# Mutating an antibody Fv against a UPF0033 domain protein

The target is a small UPF0033 domain-containing protein from Gammaproteobacteria; the sequence used may be one domain of the full protein.

Target sequence: MTDDLQISCHLDTRGTRCPIPLLRAKQALKTMQPGELLEVLSTDPSAKGDFDAMLRHLPHEMVLHSQMAETPVVDRIVIRKGAE

The site lies mainly across two target helices. One carries Pro19, Leu22, Leu23, Lys26, Gln27 and Lys30, and the other Ala53, Met54, Arg56 and His57. Nearby are the target's loop residues Cys18, Leu58, Pro59 and Glu84, and Lys81 on a strand.

The binder is an antibody Fv, with its heavy and light chains each numbered sequentially.

Starting design: VH: QVQLQESGPGLVKPSQTLSLTCSFSGFSITNLFDLYGWIRQPSGKGLEWLAHINDEGSMFYNPSLKSRLTISKDTSKNQVSLKITSVTAADTAVYFCARHDLIGTALVSWGQGTLVTVSS VL: DIQMTQSTSSLSASVGDRVTITCRASQSISKYLNWYQQKPGKAVKLLIYWASKLESGVPSRFSGSGSGTDYTLTISSLQQEDFATYFCQQSYSKYLTFGQGTKLEIK

Structure prediction before any mutation:
């Protein structure tokens, strides 16, 4: 572990492509409480950009993005459920 | 094919409430990746975004108008509505409804617009 | 509040001309910039999204470019049907804002 984040929900979307990671993330967020963290793992090269775009117009916030040096590269995206 | 149609009163007297309705056809307003909203254009002027609402009912308002605006949706009628309270001549404009695609981050479908005039 | 500025309110050109319309944001908007076409009596039409991506059904003579605060819409060979007003719009913020428009008149 390289951070102290308290992840409430873990989604492994590796091997899938847009829109599947986004769809699963939205579905998970519906079941979560405001303030809770969702972790998404993705191998889709467009994932960071797609999540950035989608979240700009939703009450949720991307609080972390990091990449794991794997083949294919794995993006780790952490999203805080908003209350707005 | 998504089609949007505005319906409004045409003429409203000052201090009254302006009510607008947008009817959607060819698409359900329950789509997870859409926002629905309203934009207006006073005669000879630019476009001003007013509000939008998402599939879960979260509402976003233009901060300069927020106290006078109410957006709502009725999924059983496939309609989105806007109310503007305490109207003045400054609210005279063509009102458009539009569909915003969350993934493409753009207003991908617009209605034809409906003119509302605020006059005594 | 992100202000969008289109420095030219009106311009005239001939069929076949290359036309460029500019748009500047008051802060960096990271390519969250769209272009729309408005003709009298018609629904507003999306042309370009995400600064440079062409919307389906839009002729390839339309293109967009830019980054940061400065963006352009280009029509490579102007056609009669391109007589319209063009608006830029940012979607970086939850609060959408538009440029004031550039009216393109065909000589």
């Amino acid at each position: 572990m390289t951070d102290d984040l308290q992840i409430s929900c873990h989604l492994d979307t590796r091997g899938t492509r847009c829109p599947i990671p986004l769809l699963r993330a939205k579905q998970a967020l519906k079941t979560m409480q405001p303030g809770e963290l969702l972790e998404v793992l993705s191998t889709d090269p467009s994932a960071k950009g797609d999540f950035d775009a989608m979240l700009r117009h939703l009450p949720h916030e991307m609080v972390l993005h990091s990449q794991m040096a794997e083949t294919p590269v794995v993006d780790r995206i952490v999203i805080r459920k908003g209350a707005e | 094919q998504v089609q949007l149609q505005e319906s409004g009163p045409g003429l409203v007297k000052p201090s009254q409430t302006l009510s607008l309705t947008c009817s959607f056809s060819g698409f359900s307003i329950t789509n997870l990746f859409d926002l629905y909203g309203w934009i207006r254009q006073p005669s000879g002027k630019g476009l001003e975004w007013l509000a939008h609402i998402n599939d879960e009912g979260s509402m976003f308002y233009n901060p300069s108008l927020k106290s006078r605006l109410t957006i709502s949706k009725d999924t059983s009628k496939n309609q989105v509505s806007l109310k503007i309270t305490s109207v003045t001549a400054a609210d005279t404009a063509v009102y458009f409804c539009a569909r915003h695609d969350l993934i493409g981050t753009a207003l991908v479908s617009w209605g034809q617009g409906t003119l509302v005039t605020v006059s005594s | 509040d992100i202000q969008m500025t289109q420095s030219t309110s009106s311009l005239s050109a001939s069929v076949g001309d290359r036309v460029t319309i500019t748009c500047r944001a008051s802060q960096s908007i990271s390519k969250y910039l769209n272009w729309y076409q408005q003709k009298p009596g018609k629904a507003v039409k999306l042309l370009i999204y995400w600064a440079s991506k062409l919307e389906s059904g839009v002729p390839s003579r339309f293109s967009g470019s830019g980054s940061g605060t400065d963006y352009t819409l280009t029509i490579s060979s102007l056609q009669q049907e391109d007589f319209a007003t063009y608006f830029c719009q940012q979607s970086y913020s939850k609060y959408l804002t538009f440029g004031q428009g550039t009216k393109l008149e065909i000589k």

All structures and binding effects described here are computed, and none is measured. Each design is made from the incumbent, the best design so far, and compared with it.

## Design 1: heavy Leu102Phe

Heavy Leu102, in CDR-H3, rests against target Met54, His57 and Leu58. Replacing it with phenylalanine is predicted to destabilize the complex severely, and the starting design remains the incumbent. The variant cannot be placed reliably on the target. Since both residues are hydrophobic, the likely problem is shape: a broad, rigid ring may not fit where the branched leucine does.

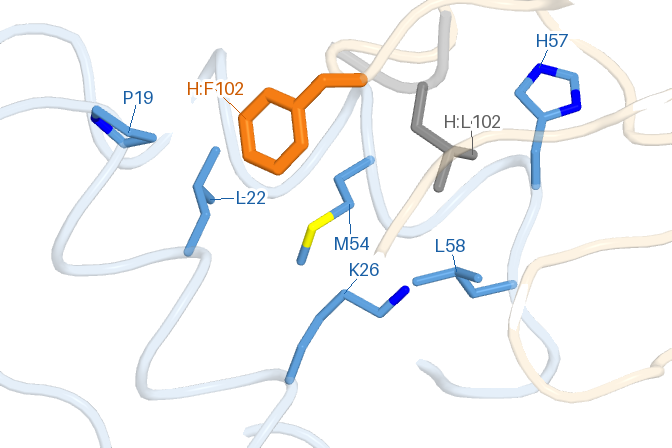
Heavy Leu102Phe laid onto the incumbent's pose, with the old side chain in gray, the new one in orange and target residues, including Met54, His57 and Leu58, in blue. Each close-up shows one of several predicted models, with close polar atoms joined by dashes; only those that persist from model to model count as bonds in the text.

## Design 2: light Tyr32Asp

In CDR-L1, light Tyr32 lies against target Ala53 and Arg56 and hydrogen bonds to the arginine. With aspartate here, predicted affinity falls steeply, so tyrosine stays. No dependable binding geometry emerges. Aspartate could in principle pair with an arginine, but it is probably too short and polar to replace the ring's contact with the helix.

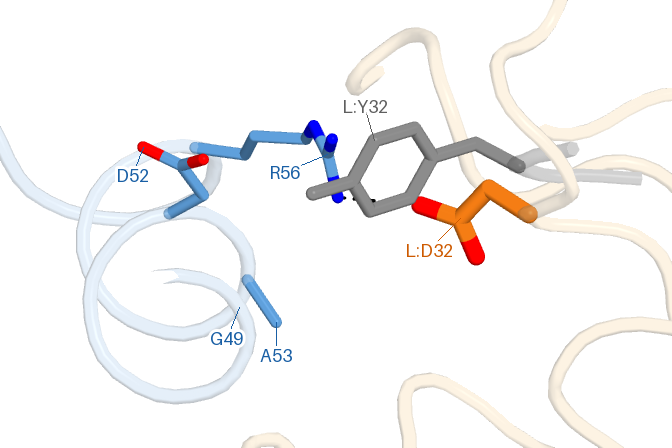
Light Tyr32Asp beside target Gly49, Asp52, Ala53 and Arg56.

## Design 3: light Leu96Gln

Light Leu96, in CDR-L3, only grazes target His57. Predicted binding is much weaker with glutamine, and the mutation is dropped. The bound arrangement becomes uncertain, which so faint a contact does not explain. The leucine may support the neighbouring loops where the heavy and light chains meet, a role poorly suited to a polar amide.

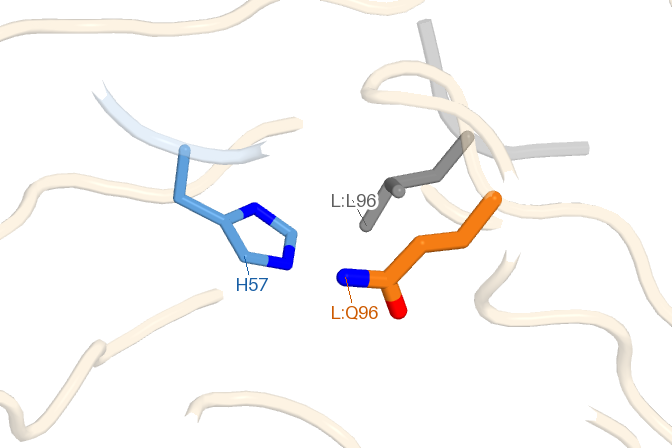
Light Leu96Gln next to target His57.

## Design 4: heavy Phe33Asn

Heavy Phe33, in CDR-H1, spreads over target Pro19, Leu22, Leu23, Lys26 and Met54. The modelled interaction gets far weaker when it becomes asparagine, leaving the incumbent in place. The model is too uncertain to give new contacts. This patch is largely nonpolar, and a small amide would presumably cover it poorly while paying a price for leaving water.

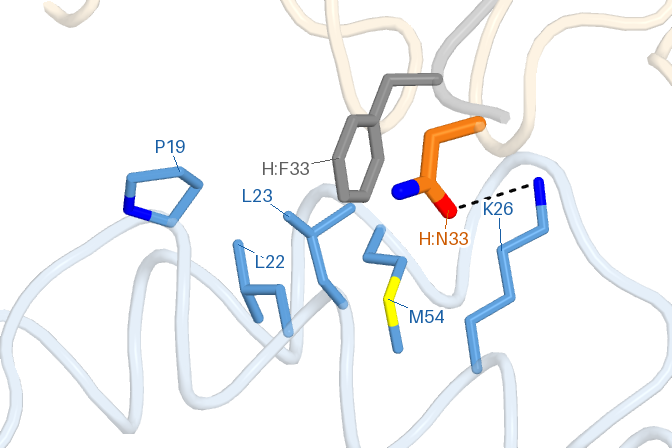
Heavy Phe33Asn with target Pro19, Leu22, Leu23, Lys26 and Met54.

## Design 5: light Lys94Arg

From CDR-L3, light Lys94 hydrogen bonds to the backbone of target Arg56 and Leu58, where a helix ends. Arginine leaves predicted affinity about the same, and lysine is retained. The new side chain bonds to the backbone of target Leu58 but not Arg56. Exposed carbonyls at a helix end generally suit a positive hydrogen-bond donor, and either long basic residue seems able to supply one.

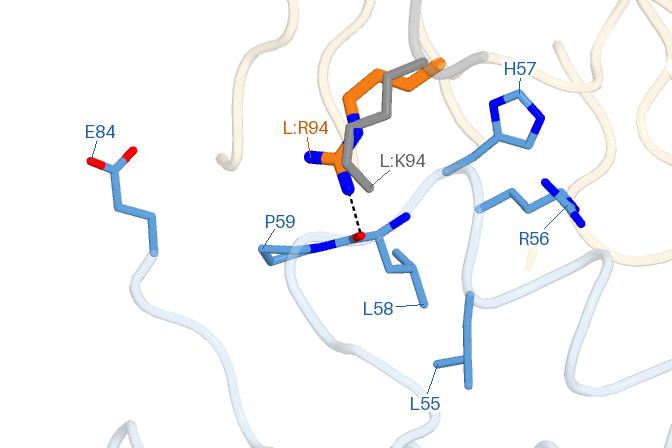
Light Lys94Arg near target Arg56, His57, Leu58, Pro59 and Glu84.

## Design 6: heavy Phe33Tyr

This mutation adds a hydroxyl to heavy Phe33, the ring that meets target Pro19, Leu22, Leu23, Lys26 and Met54. Predicted affinity is far lower, and the incumbent holds. No trustworthy complex is obtained. Together with the asparagine result, this suggests that the patch tolerates polar groups badly, and it may also lack room for a longer side chain.

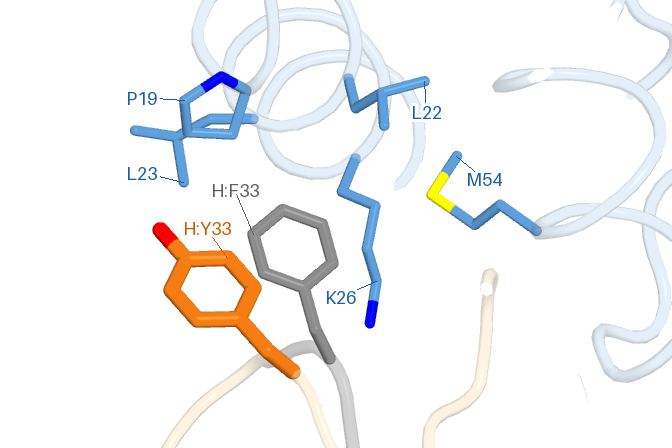
Heavy Phe33Tyr laid onto the incumbent's pose, among target Pro19, Leu22, Leu23, Lys26 and Met54.

## Design 7: heavy Ser58Asp

Heavy Ser58, in CDR-H2, makes only glancing contact with target Pro59. Predicted binding is essentially unchanged with aspartate, so the mutation is not carried forward. The aspartate sits more fully against the proline but brings its negative charge close to target Glu84. The added contact and the repulsion may roughly cancel.

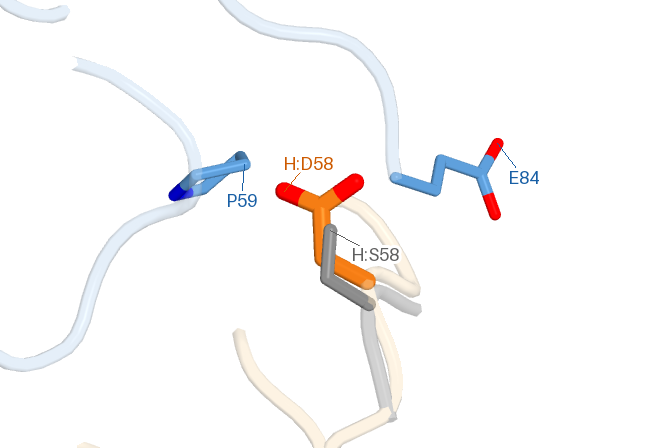
Heavy Ser58Asp with target Pro59 and Glu84.

## Design 8: heavy Ile103Val

Heavy Ile103, in CDR-H3, touches target Leu22, and valine shortens it by a single carbon. The change is predicted to destabilize the complex greatly, and isoleucine is kept. The variant has no well-defined position on the target. Lost hydrophobic reach is a plausible cause, although the leucine contact alone hardly accounts for so large an effect.

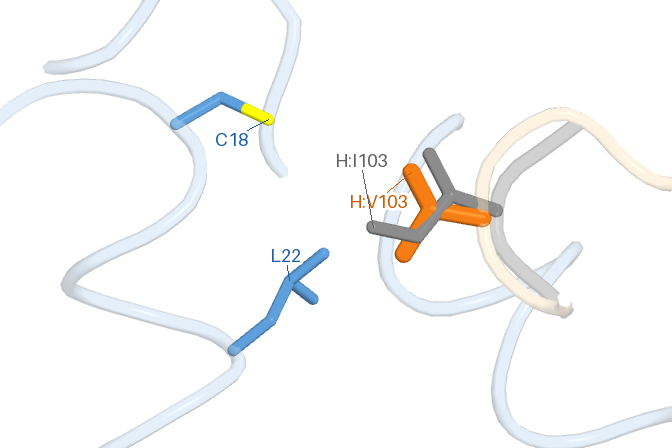
Heavy Ile103Val near target Cys18 and Leu22.

## Design 9: light Tyr32Asn

A neutral amide replaces light Tyr32, which covers target Ala53 and Arg56 and hydrogen bonds to the latter. Predicted affinity falls sharply, and the starting design is still the incumbent. As with aspartate, the binding mode is unresolved. Because charged and neutral replacements fare alike, the missing aromatic surface is a likelier explanation than charge.

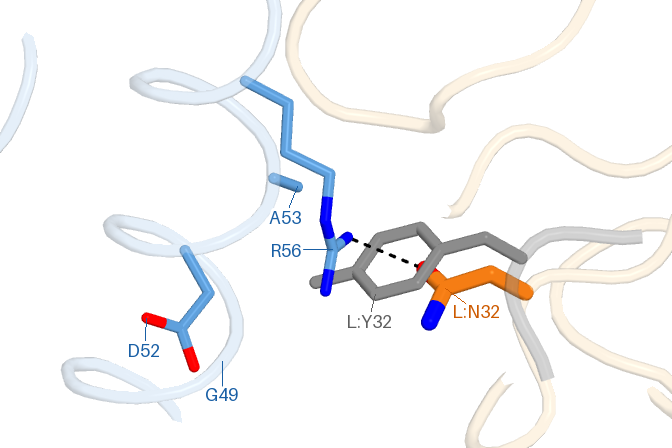
Light Tyr32Asn alongside target Gly49, Asp52, Ala53 and Arg56.

## Design 10: heavy Phe33Leu

Leucine takes the place of heavy Phe33 over target Pro19, Leu22, Leu23, Lys26 and Met54. Predicted affinity rises, and this design becomes the incumbent.

Heavy Leu33 has a narrower footprint, confined to target Leu22 and Leu23. Elsewhere, heavy Leu32 gains contact with target Gln27 and Lys30, and heavy Thr105 with target His57. Unlike asparagine and tyrosine, leucine keeps the position wholly nonpolar, and its smaller size may let neighbouring residues settle closer to the helices.

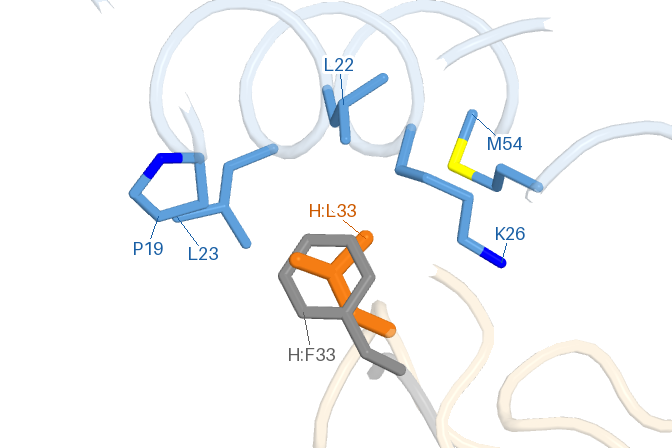
Heavy Phe33Leu amid target Pro19, Leu22, Leu23, Lys26 and Met54.

## Design 11: light Lys94Asn

Light Lys94, which donates hydrogen bonds to the backbone of target Arg56 and Leu58, becomes a shorter, neutral asparagine. Predicted binding is weaker, so lysine remains.

The asparagine merely brushes target Arg56 and His57. Heavy Phe60 also loses contact with target His57, and light Tyr32 loses its hydrogen bond to target Arg56. Given that arginine is tolerated, this position probably needs length, positive charge or both.

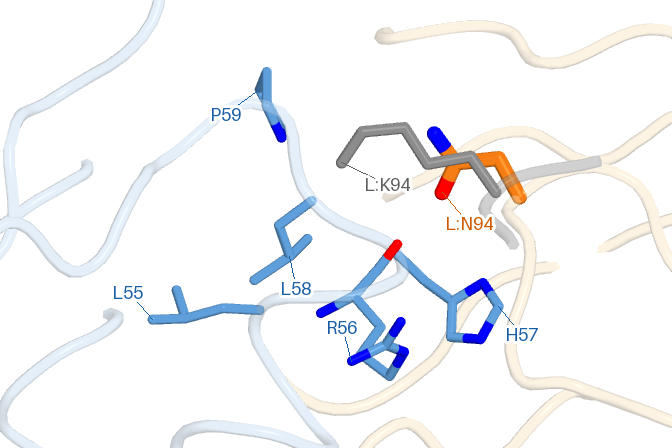
Light Lys94Asn by the target segment from Leu55 to Pro59.

## Design 12: heavy Phe60Met

Heavy Phe60, in CDR-H2, leans on target His57 and Leu58. Methionine here is predicted to stabilize the complex, and the mutation joins heavy Phe33Leu in the incumbent.

The methionine makes no persistent contact with the target. In addition, heavy Leu102 and Thr105 lose their packing against target His57, and heavy Ile103 loses target Leu22. These changes do not explain the gain. A flexible side chain might relieve crowding caused by the ring, but that is conjecture.

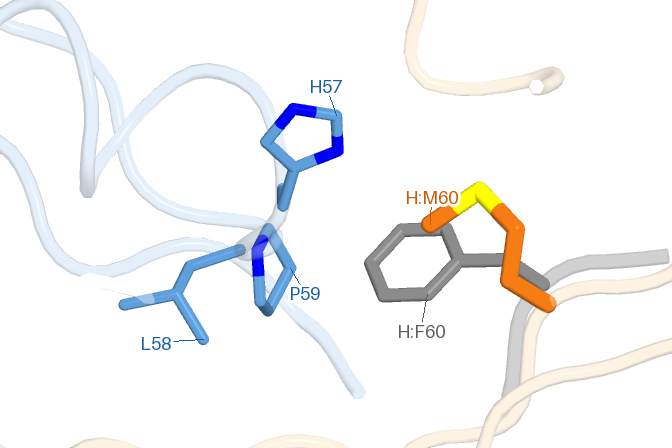
Heavy Phe60Met with target His57, Leu58 and Pro59.

## Design 13: light Ser91Phe

Light Ser91, in CDR-L3, hydrogen bonds through its backbone to target His57. With phenylalanine, the modelled interaction gets much weaker, and the mutation is discarded. The Fv no longer adopts a clear orientation on the target. Although the bond comes from the main chain, a bulky side chain could push the loop out of position or crowd the histidine.

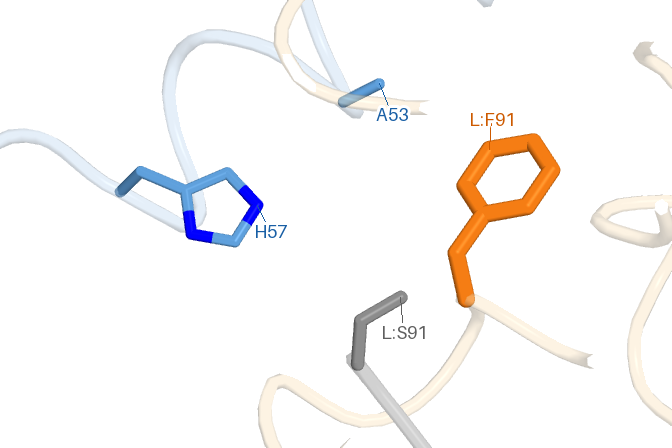
Light Ser91Phe beside target Ala53 and His57.

## Design 14: heavy His100Phe

In CDR-H3, heavy His100 lies against target His57. Predicted affinity is higher with phenylalanine, so the incumbent now carries heavy Phe33Leu + Phe60Met + His100Phe.

The new ring keeps the contact with target His57, and heavy Thr105 regains its own, while heavy Ile103 loses a contact with target Cys18. Phenylalanine preserves a flat aromatic face without histidine's polar nitrogens, which probably makes it easier to bury.

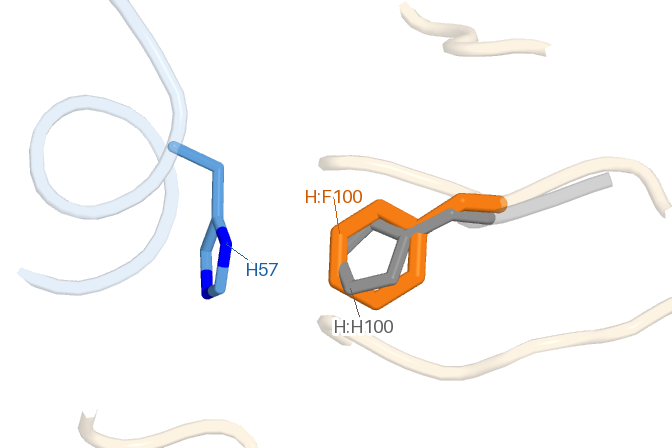
Heavy His100Phe next to target His57.

## Design 15: light Lys94Asp

In the present incumbent, light Lys94 only skims target Arg56 and His57. Reversing its charge with aspartate makes predicted binding far weaker, and the incumbent is unchanged.

No reliable structure results, and the lysine's faint contacts do not explain the loss. Electrostatics may: a carboxylate could be repelled by the carbonyls at the helix end and by nearby target Glu84. That fits the trend here, with arginine comparable to lysine, asparagine worse and aspartate much worse, though each is tested in a different incumbent.

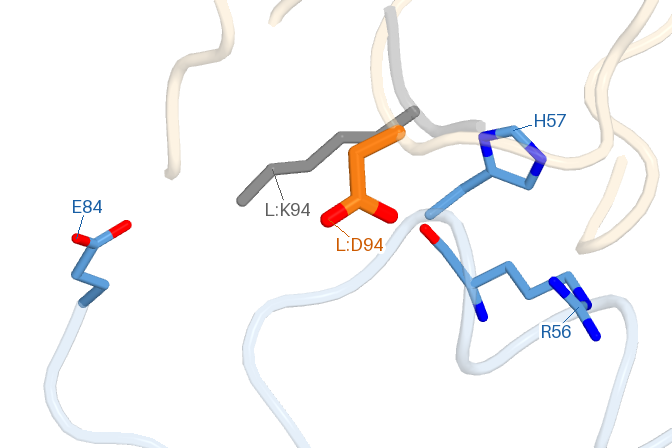
Light Lys94Asp laid onto the incumbent's pose, near target Arg56, His57 and Glu84.

## Design 16: heavy Asp55Trp

Heavy Asp55, in CDR-H2, forms a salt bridge with target Lys26. Predicted affinity falls a long way with tryptophan, so aspartate stays.

The indole lies against target Leu58, and the CDR-H1 contacts rearrange. Heavy Leu33 picks up target Lys26 and Gln27, including a hydrogen bond from its backbone to the lysine, while heavy Leu32 loses its packing with target Leu23, Lys26 and Gln27. The new contacts apparently cannot repay the lost charge pair and the disturbed loop.

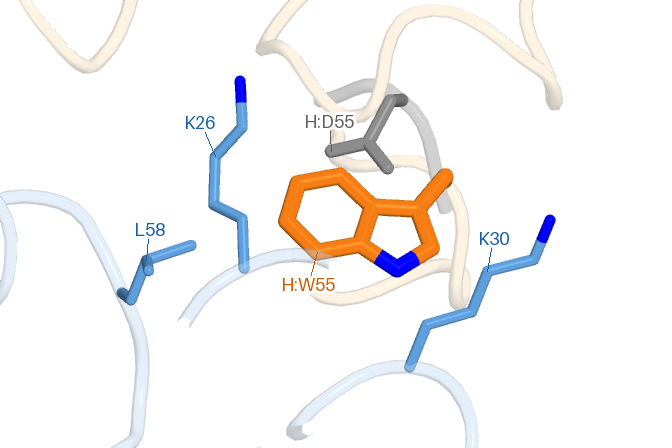
Heavy Asp55Trp with target Lys26, Lys30 and Leu58.

## Design 17: heavy Leu35Gln

Heavy Leu35, in CDR-H1, is in marginal contact with target His57 and Leu58. Glutamine is predicted to destabilize the complex strongly and is not adopted. Its contacts cannot be assigned with confidence, and the old ones are too slight to explain the result. Like light Leu96, this leucine may help maintain a nonpolar lining around target His57.

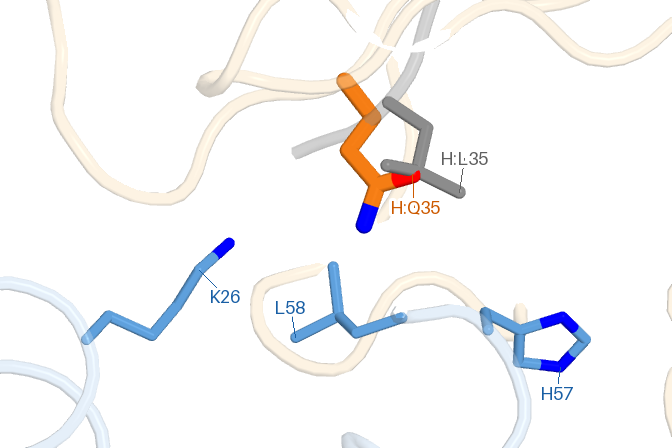
Heavy Leu35Gln near target Lys26, His57 and Leu58.

## Design 18: heavy Gly104Lys

Heavy Gly104, in CDR-H3, has no lasting contact with the target. The modelled interaction gets stronger with lysine, and this design takes over as incumbent.

The lysine does not engage the target steadily either. Its neighbour, heavy Ile103, recovers contact with target Cys18, while light Tyr32 loses its hydrogen bond to target Arg56. The benefit is therefore probably indirect. Replacing a flexible glycine may favor a useful loop shape, but the contacts leave the cause open.

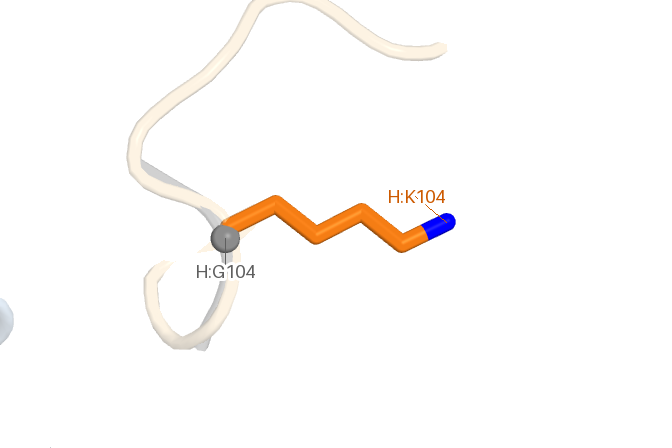
Heavy Gly104Lys, with no target residue close enough to be drawn.

## The resulting design

The best design overall carries heavy Phe33Leu + Phe60Met + His100Phe + Gly104Lys, with the light chain unchanged. Its predicted affinity is far higher than that of the starting design, and its interface is modelled with confidence.

Final design: VH: QVQLQESGPGLVKPSQTLSLTCSFSGFSITNLLDLYGWIRQPSGKGLEWLAHINDEGSMMYNPSLKSRLTISKDTSKNQVSLKITSVTAADTAVYFCARFDLIKTALVSWGQGTLVTVSS VL: DIQMTQSTSSLSASVGDRVTITCRASQSISKYLNWYQQKPGKAVKLLIYWASKLESGVPSRFSGSGSGTDYTLTISSLQQEDFATYFCQQSYSKYLTFGQGTKLEIK

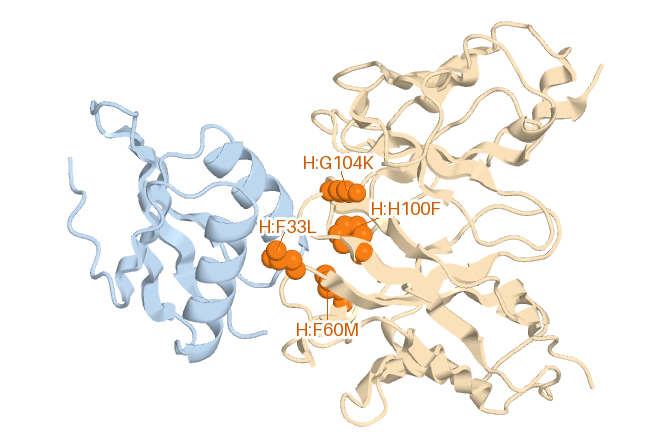
The whole final complex, with the target in pale blue, the binder in pale orange and the side chains of heavy Phe33Leu + Phe60Met + His100Phe + Gly104Lys as orange spheres.

## What this target wants from a binder

Over target Leu22 and Leu23, the predictions favor a medium-sized nonpolar residue at heavy position 33: leucine ahead of phenylalanine, with asparagine and tyrosine far behind. Heavy Leu32 lies along the same helix and bonds through its backbone to target Lys26. Acidic residues meet the target's lysines, with heavy Asp55 pairing with target Lys26 and heavy Glu56 with target Lys81, though the latter pair is untested.

Around target His57, they favor hydrophobic surroundings, with an aromatic ring at heavy position 100 and leucines at heavy 35 and light 96. Heavy Leu102 covers target Met54 and Leu58, heavy Thr105 meets target Ala53 and His57, and heavy Ile103 reaches target Cys18. Light Tyr32 appears to matter more for its ring than for its hydrogen bond, which the final design lacks. The backbones of light Ser91 and Tyr92 bond to target His57 and Arg56 respectively, and light position 94 does best with a long, basic side chain. Heavy Met60 and Lys104 are also favored, despite having no steady target contact.

The predictions argue against added bulk at heavy 55, heavy 102 and light 91, against shortening heavy Ile103 or light Tyr32, and against an acid at light 94. They also disfavor glutamine in place of the leucines bordering target His57, even where those leucines scarcely reach the target.